An arginine stands among the leucines and phenylalanines on the helices of a bacterial DUF86 domain-containing protein, the target here. The site continues onto a loop carrying a tyrosine and another phenylalanine, and an 86-residue minibinder lays two helices across it.

Target sequence: MPPSEKDRVRLHHMMDACRKALFFASDKTREDLENDELLALALVRLLEVIGEASKGTSEELRARCPMIKWRALAGTRDRLIHGYFDVDLDIVWKIVSVDLPQLADALADVLKQ

Starting binder: SLADAKETNEVQVDALQAIIARLKGLRAQIRGVMVDNRESADSSDERQRELQRFEAEANRKIAHAKRLLAIVKRKLAAVRAAIPGQ

Structure prediction before any mutation:
Amino acid sequence: MPPSEKDRVRLHHMMDACRKALFFASDKTREDLENDELLALALVRLLEVIGEASKGTSEELRARCPMIKWRALAGTRDRLIHGYFDVDLDIVWKIVSVDLPQLADALADVLKQ
Amino acid sequence: SLADAKETNEVQVDALQAIIARLKGLRAQIRGVMVDNRESADSSDERQRELQRFEAEANRKIAHAKRLLAIVKRKLAAVRAAIPGQ
């Protein structure tokens, strides 16, 4: 059963932010996040956009797509930021380098339906 | 490419605006706690000074983010001017 129109809008927002994050991180290393403040800020923002868009998806969609880690996505800000001012760059890097390629594939599959 | 640079600068502007808004929200929360502490029966000068340090840190981060935002906005304007038909 294809996603609803509202769900498709949110899935496209997630995919767009995911593609941008993968593009910005291409040919980068974990060290680059420490040395390039604007790169790190952009990646953190894109991860937040993915998480916020994921919260707007329906329970029906989320139940049909268990391969997508919906709870982890919804909790993205809490995972990335410790205390008032500290961003956990290890978690940022892990999400961008490991989780986002898998998420992009899953989103592409869902959007083809 | 100019299209890639434009997109990069656009994301950077959005990120910096979001950070400034969040920092201003944290600053407002810190200020609220400072008022509550000053009016509390359990008020503490040491706690008040700690909160003042957090507020000062928020102010420094807001100023820094605003300086970066101005730089990135100038870069974005230049990129847009270089793209035909913009």

All structures and outcomes here are computed, not measured.

At the start, the binder's first helix runs from the target's Lys20 and Phe24, past that arginine, Arg45, to Tyr84 and Phe85 on the loop. Its second helix meets the same loop and the target's Glu37 and Leu38. Each trial makes one or two swaps in the running best, the top-ranked binder so far.

## Trial 1: positions 7 and 15

The binder's Glu7 forms a salt bridge with the target's Lys20, and its Ala15 rests against the target's Leu41 and Arg45. Does changing glutamate 7 to isoleucine and alanine 15 to aspartate give a binder at least as good as the start?

No, it is predicted to fall far short. The variant finds no reliable placement on the target. Burying a charge in alanine's snug spot is a plausible cause, though this trial cannot separate the swaps.

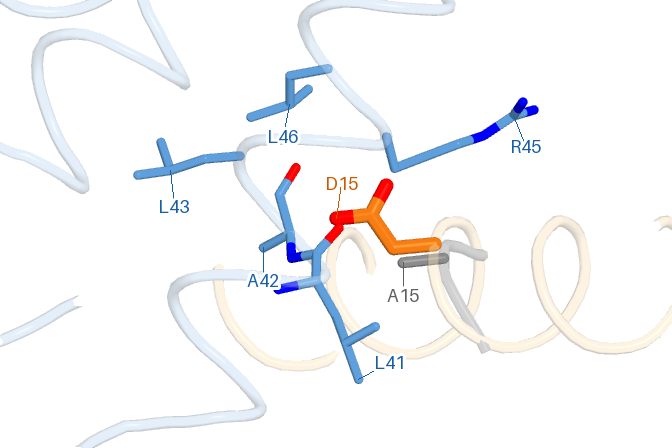
Alanine 15 (gray) to aspartate (orange), overlaid on the earlier pose, with the target's Leu41, Ala42, Leu43, Arg45 and Leu46 in blue. Dashes in these pictures mark polar contacts in a single prediction; the text follows the consensus of the predictions, so the two can differ.

## Trial 2: positions 19 and 33

On the binder's first helix, Ile19 leans on the target's Leu41, while Val33 has no lasting contact. Will the target be bound less tightly after swapping isoleucine 19 to valine and valine 33 to glutamate?

No, more tightly, by prediction, and both swaps enter the running best. Val19 only grazes Leu41, but Glu33 hydrogen-bonds to the target's Tyr84. The binder's Arg22, Ile30 and Phe54 gain contacts with the target's Ile81, Tyr84 and Phe85, respectively. A better hold on the loop may explain the gain, though neither swap can claim it alone.

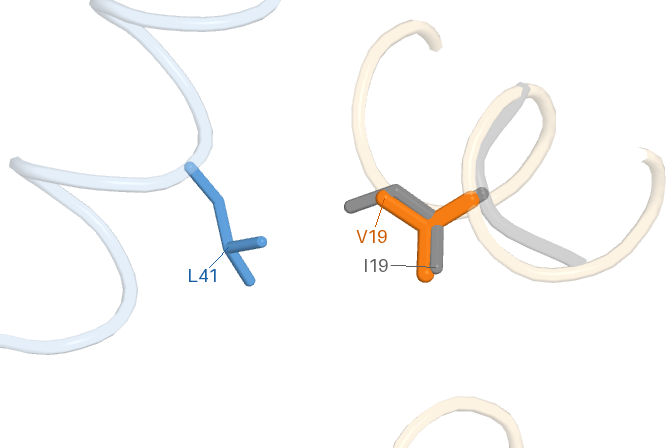
Isoleucine 19 to valine, beside the target's Leu41.

## Trial 3: positions 14 and 51

The binder's Asp14 makes a salt bridge with the target's Arg45, and its Leu51 brushes the target's Tyr84. Would changing aspartate 14 to valine and leucine 51 to valine hurt the binder's grip?

Yes, predicted binding weakens sharply. Val14 hardly reaches Arg45, Val51 has no stable contact, and the binder's Ile30, Glu33 and Phe54 lose their newly gained loop contacts. Leaving Arg45 without its charge partner probably contributes.

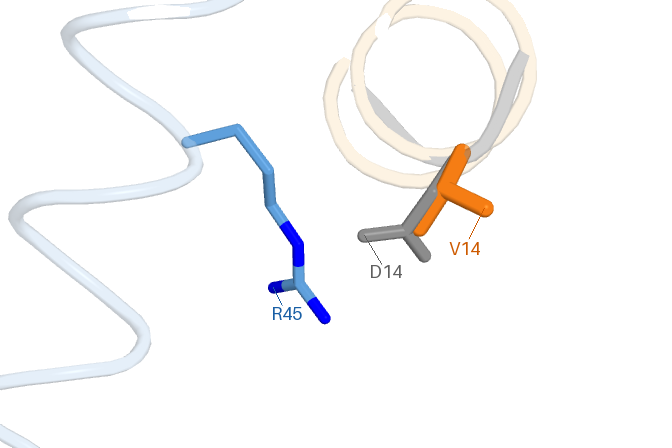
Aspartate 14 to valine, beside the target's Arg45.

## Trial 4: positions 22 and 51

The binder's Arg22 pairs with the target's Glu48 and lies against Ile81, while the binder's Leu51 skims the target's Tyr84. Can a variant taking arginine 22 to serine and leucine 51 to tryptophan match the running best?

No, its computed binding is far worse. Ser22 hydrogen-bonds to the target's Arg77 and Trp51 settles against Tyr84, but the salt bridge goes, along with the same loop contacts as in trial 3. The new contacts apparently cannot repay those losses.

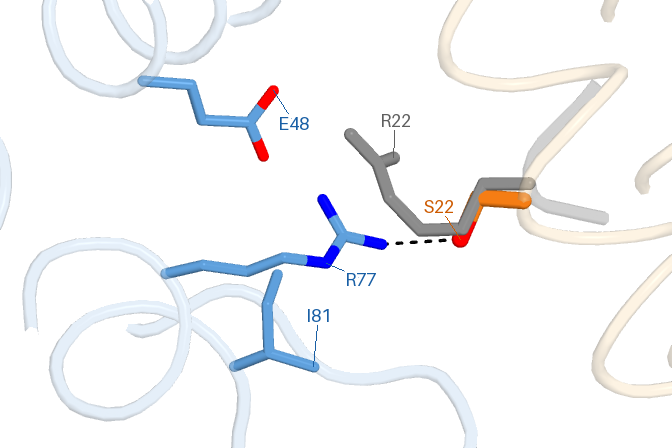
Arginine 22 to serine, with the target's Glu48, Arg77 and Ile81.

## Trial 5: positions 15 and 19

The binder's Ala15 sits against the target's Leu41 and Arg45, with its Val19 just reaching that leucine. Will binding be looser after changing alanine 15 to glycine and valine 19 back to isoleucine?

Yes, much looser in the prediction. Ile19 regains its packing against Leu41, but Gly15 scarcely meets either of alanine's partners, and the binder's Phe54 leaves the target's Phe85. Glycine removes a methyl group and tends to destabilize helices, making it the likelier culprit.

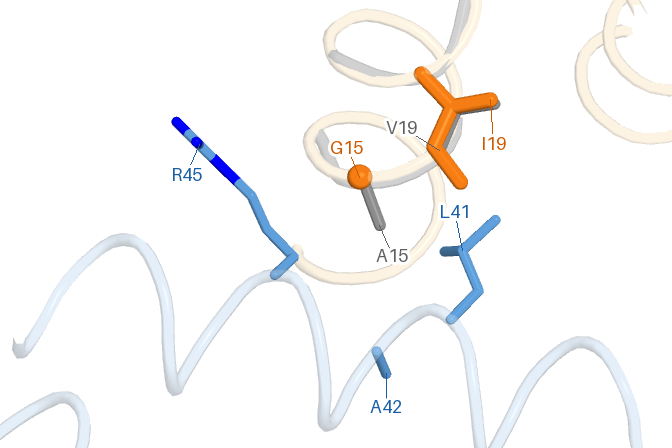
Alanine 15 to glycine and valine 19 to isoleucine, with the target's Leu41, Ala42 and Arg45.

## Trial 6: position 58

Ala58, on the binder's second helix, lies against the target's Phe85. Would swapping alanine 58 to glutamate weaken the hold?

Yes, it is expected to. Glu58 gives up Phe85 for a glancing contact with the target's Tyr84, and the binder's Ile30, Glu33 and Phe54 all lose that tyrosine. A long, charged side chain seems a poor fit against the phenylalanine ring.

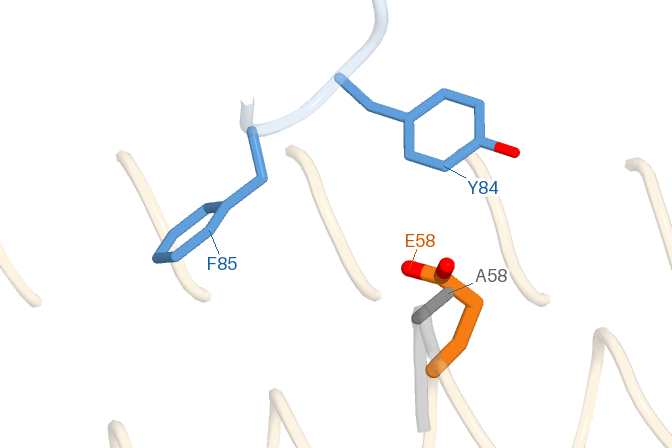
Alanine 58 to glutamate, near the target's Tyr84 and Phe85.

## Trial 7: position 16

Leu16, on the binder's first helix, lightly touches the target's Leu38 and Leu41. With the running best as the bar, does leucine 16 to phenylalanine clear it?

No, the prediction puts it far below. Phe16 presses on Leu38 and nearby packing increases, but the binder's Glu7 loses the target's Lys20, and its Val11 loses the target's Ala42 and Leu46. The larger ring may lever that end of the helix out of place.

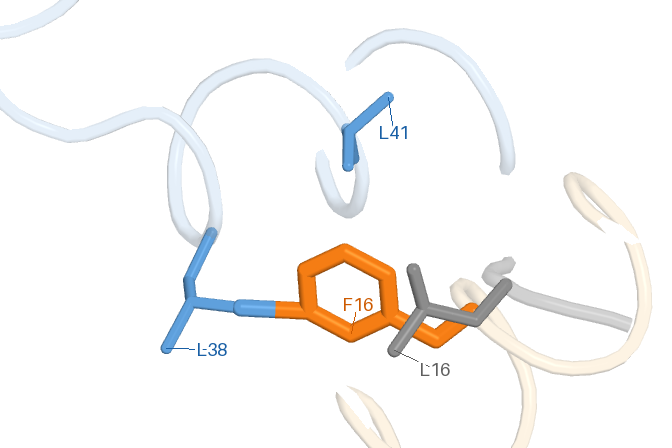
Leucine 16 to phenylalanine, with the target's Leu38 and Leu41.

## Trial 8: position 22

The binder's Arg22 reaches the target's Glu48 and Ile81. Will the target be held less tightly after changing arginine 22 to methionine?

Yes, modelled binding is weaker. Met22 keeps no consistent contact with the target. This lone swap suggests that a long side chain is not enough here, and that arginine's positive charge matters.

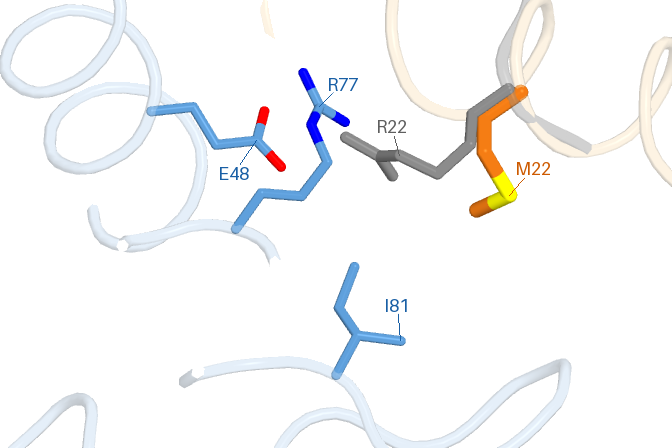
Arginine 22 to methionine, with the target's Glu48, Arg77 and Ile81.

## Trial 9: positions 14 and 57

The binder's Asp14 pairs with the target's Arg45, and its Glu57 lies along the target's Phe85. Would swapping aspartate 14 to proline and glutamate 57 to methionine hurt the grip?

Yes, the predicted grip is far weaker. Met57 still meets Phe85, but Pro14 loses Arg45, and the first helix sheds contacts with the target's Lys20, Phe24 and Leu41. Proline probably does double damage, removing the charge and distorting the helix, though it is not tested alone.

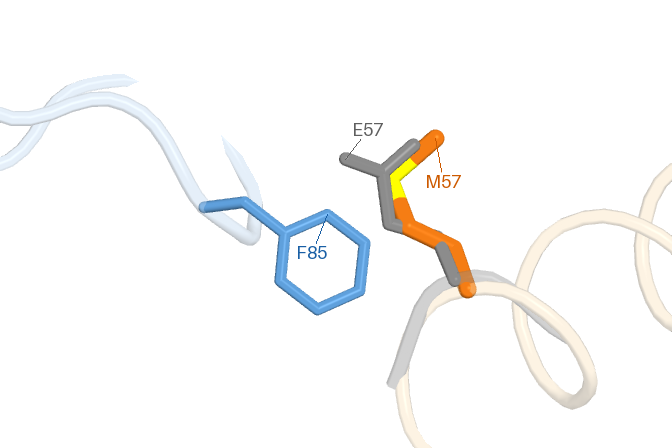
Glutamate 57 to methionine, beside the target's Phe85.

## Trial 10: positions 11 and 30

The binder's Val11 nestles among the target's Phe24, Ala42 and Leu46, and its Ile30 touches the target's Tyr84. Does changing valine 11 to tyrosine and isoleucine 30 to valine keep pace with the running best?

No, it is predicted to trail far behind. No dependable bound structure emerges, so there are no contacts to read. Tyrosine may simply be too large for the hydrophobic hollow that valine fills.

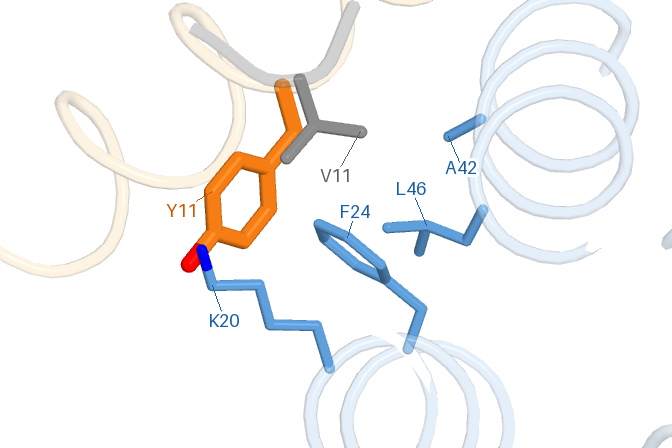
Valine 11 to tyrosine, among the target's Lys20, Phe24, Ala42 and Leu46.

## Trial 11: positions 47 and 68

On the binder's second helix, Arg47 grazes the target's Tyr84, while Leu68 skims the target's Glu37 and Leu38. Will binding loosen after swapping arginine 47 to histidine and leucine 68 to isoleucine?

Yes, it is computed to loosen. His47 has no stable contact, while Ile68 sits more fully against Leu38. These small shifts do not explain the decline.

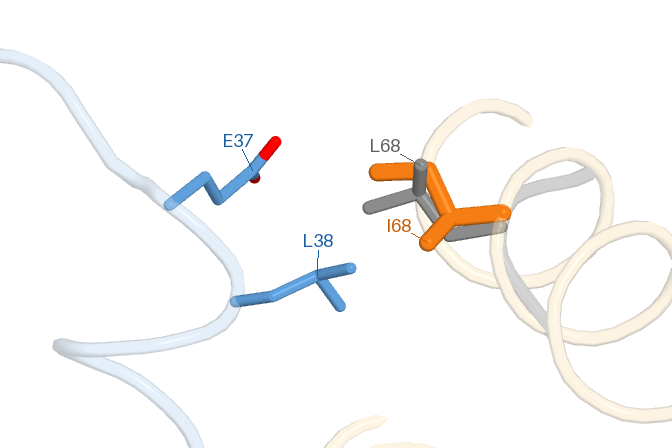
Leucine 68 to isoleucine, with the target's Glu37 and Leu38.

## Trial 12: positions 54 and 64

The binder's Phe54 lies against the target's Tyr84 and Phe85, and its His64 hydrogen-bonds to the target's Glu37. Would changing phenylalanine 54 to serine and histidine 64 to leucine cost the binder some grip?

Yes, a great deal by prediction, and its position on the target becomes uncertain. Removing aromatic packing and a hydrogen bond together may unmoor the second helix, but each swap's share is unknown.

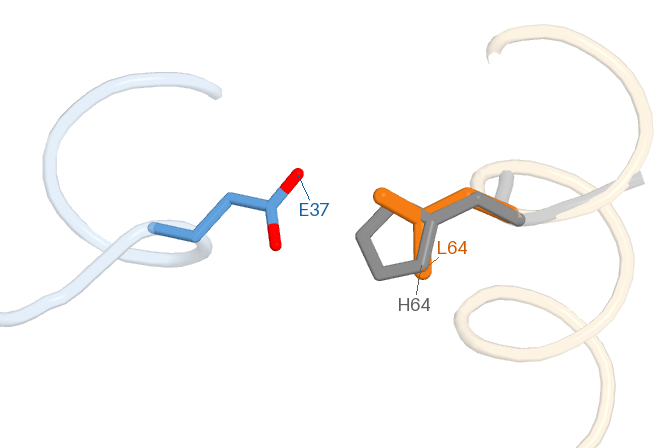
Histidine 64 to leucine, overlaid on the earlier pose beside the target's Glu37.

## Trial 13: positions 6 and 7

The binder's Lys6 has no regular partner on the target, and its Glu7 now touches the target's Lys20 without a salt bridge. Does swapping lysine 6 to glutamate and glutamate 7 to isoleucine measure up to the running best?

Yes, it is predicted to surpass it, and both swaps are carried forward. Glu6 stays off the interface, while Ile7 lies against Lys20, whose hydrocarbon stem may suit a nonpolar neighbor. Either swap could supply the gain. Ile7 also appears in trial 1, which points toward Asp15 as the problem there.

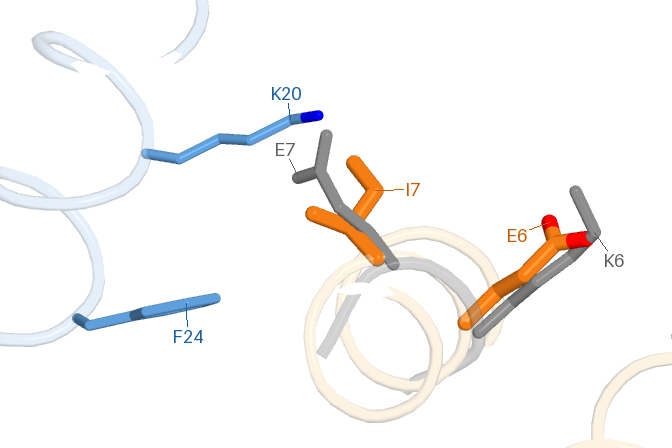
Glutamate 7 to isoleucine and lysine 6 to glutamate, with the target's Lys20 and Phe24.

## Trial 14: position 26

Leu26, on the binder's first helix, rests on the target's Tyr84. Will the target be bound less tightly after changing leucine 26 to serine?

No, predicted binding tightens, and the swap joins the running best. Ser26 still touches Tyr84 and adds a hydrogen bond to its backbone, while the binder's Gln29 also comes against the tyrosine. The small polar side chain probably lets the loop settle more snugly.

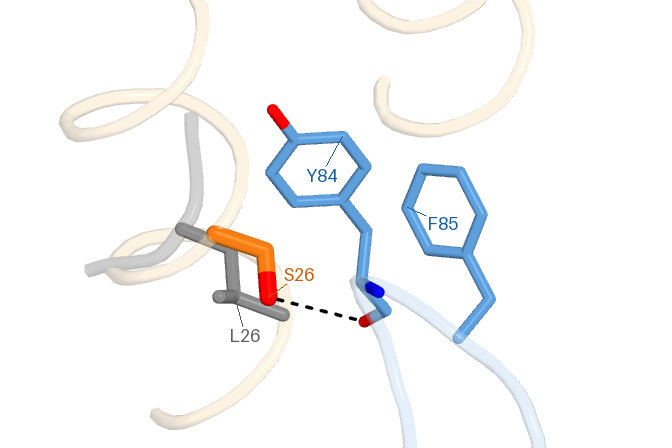
Leucine 26 to serine, with the target's Tyr84 and Phe85.

## Trial 15: positions 26 and 54

The binder's Ser26 bonds to the backbone of the target's Tyr84, a residue its Phe54 also touches. Would swapping serine 26 to valine and phenylalanine 54 to asparagine hurt the grip?

No, binding is expected to hold about steady, and the running best stays. Val26 meets Tyr84 and the target's Phe85, and Asn54 keeps contact with Tyr84. The added packing may offset the loss of the hydrogen bond and the binder's Gln29 contact.

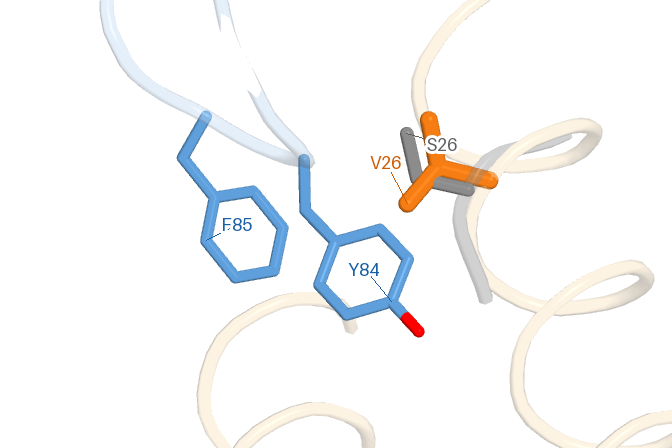
Serine 26 to valine, with the target's Tyr84 and Phe85.

## Trial 16: position 23

Leu23, on the binder's first helix, leans on the target's Phe85. Is a variant taking leucine 23 to valine at least as good as the running best?

Yes, it roughly matches it in prediction, though the swap is not kept. Val23 still reaches Phe85, as the binder's Ser26 now does too, so a smaller hydrophobic side chain appears sufficient.

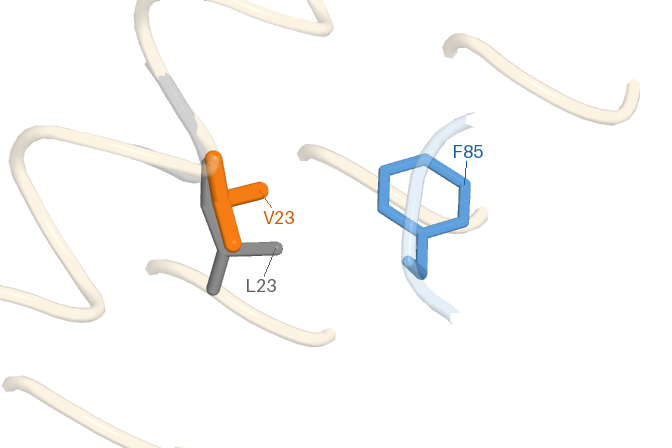
Leucine 23 to valine, beside the target's Phe85.

## What this target wants

The best design overall comes from trial 14, and its predicted binding is far better than the start's. It carries lysine 6 to glutamate, glutamate 7 to isoleucine, isoleucine 19 to valine, leucine 26 to serine and valine 33 to glutamate.

Final binder: SLADAEITNEVQVDALQAVIARLKGSRAQIRGEMVDNRESADSSDERQRELQRFEAEANRKIAHAKRLLAIVKRKLAAVRAAIPGQ

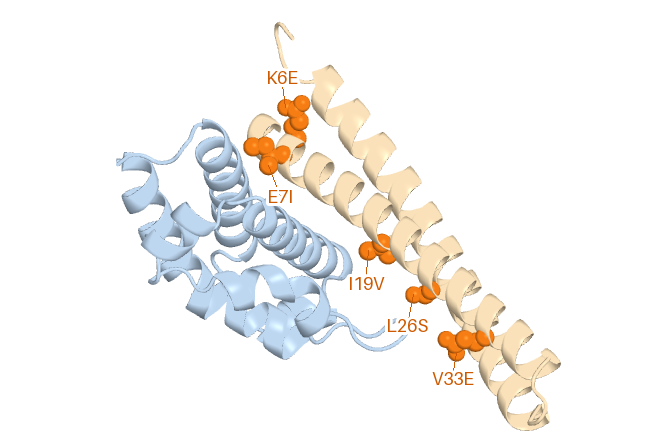
The final complex, with the target pale blue, the binder pale orange and side chains that differ from the start as orange spheres.

Against the target's helices, the predictions favor compact nonpolar side chains on the binder: valine at 11 and alanine at 15, with isoleucine fitting at 7 and leucine preferred to phenylalanine at 16. They also favor partners for the target's charges, with aspartate at 14 for Arg45 and histidine at 64 for Glu37. Arginine is preferred at 22, near the target's Glu48 and Ile81, although only the Ile81 contact persists in the final model.

Around the target's Tyr84 and Phe85, the predictions favor close packing supported by hydrogen bonds, with serine at binder position 26, glutamate at 33 and alanine at 58. There is some freedom here, since valine is tolerated at 23, as is valine at 26 combined with asparagine at 54.

The predictions argue against bulky rings at 11 or 16, acidic side chains at 15 or 58, glycine or proline in the middle of the first helix, and removing the charge at 14 or 22. The evidence is most direct at 16, 22, 23, 26 and 58, where swaps are tested alone, and the rest is inferred from pairs.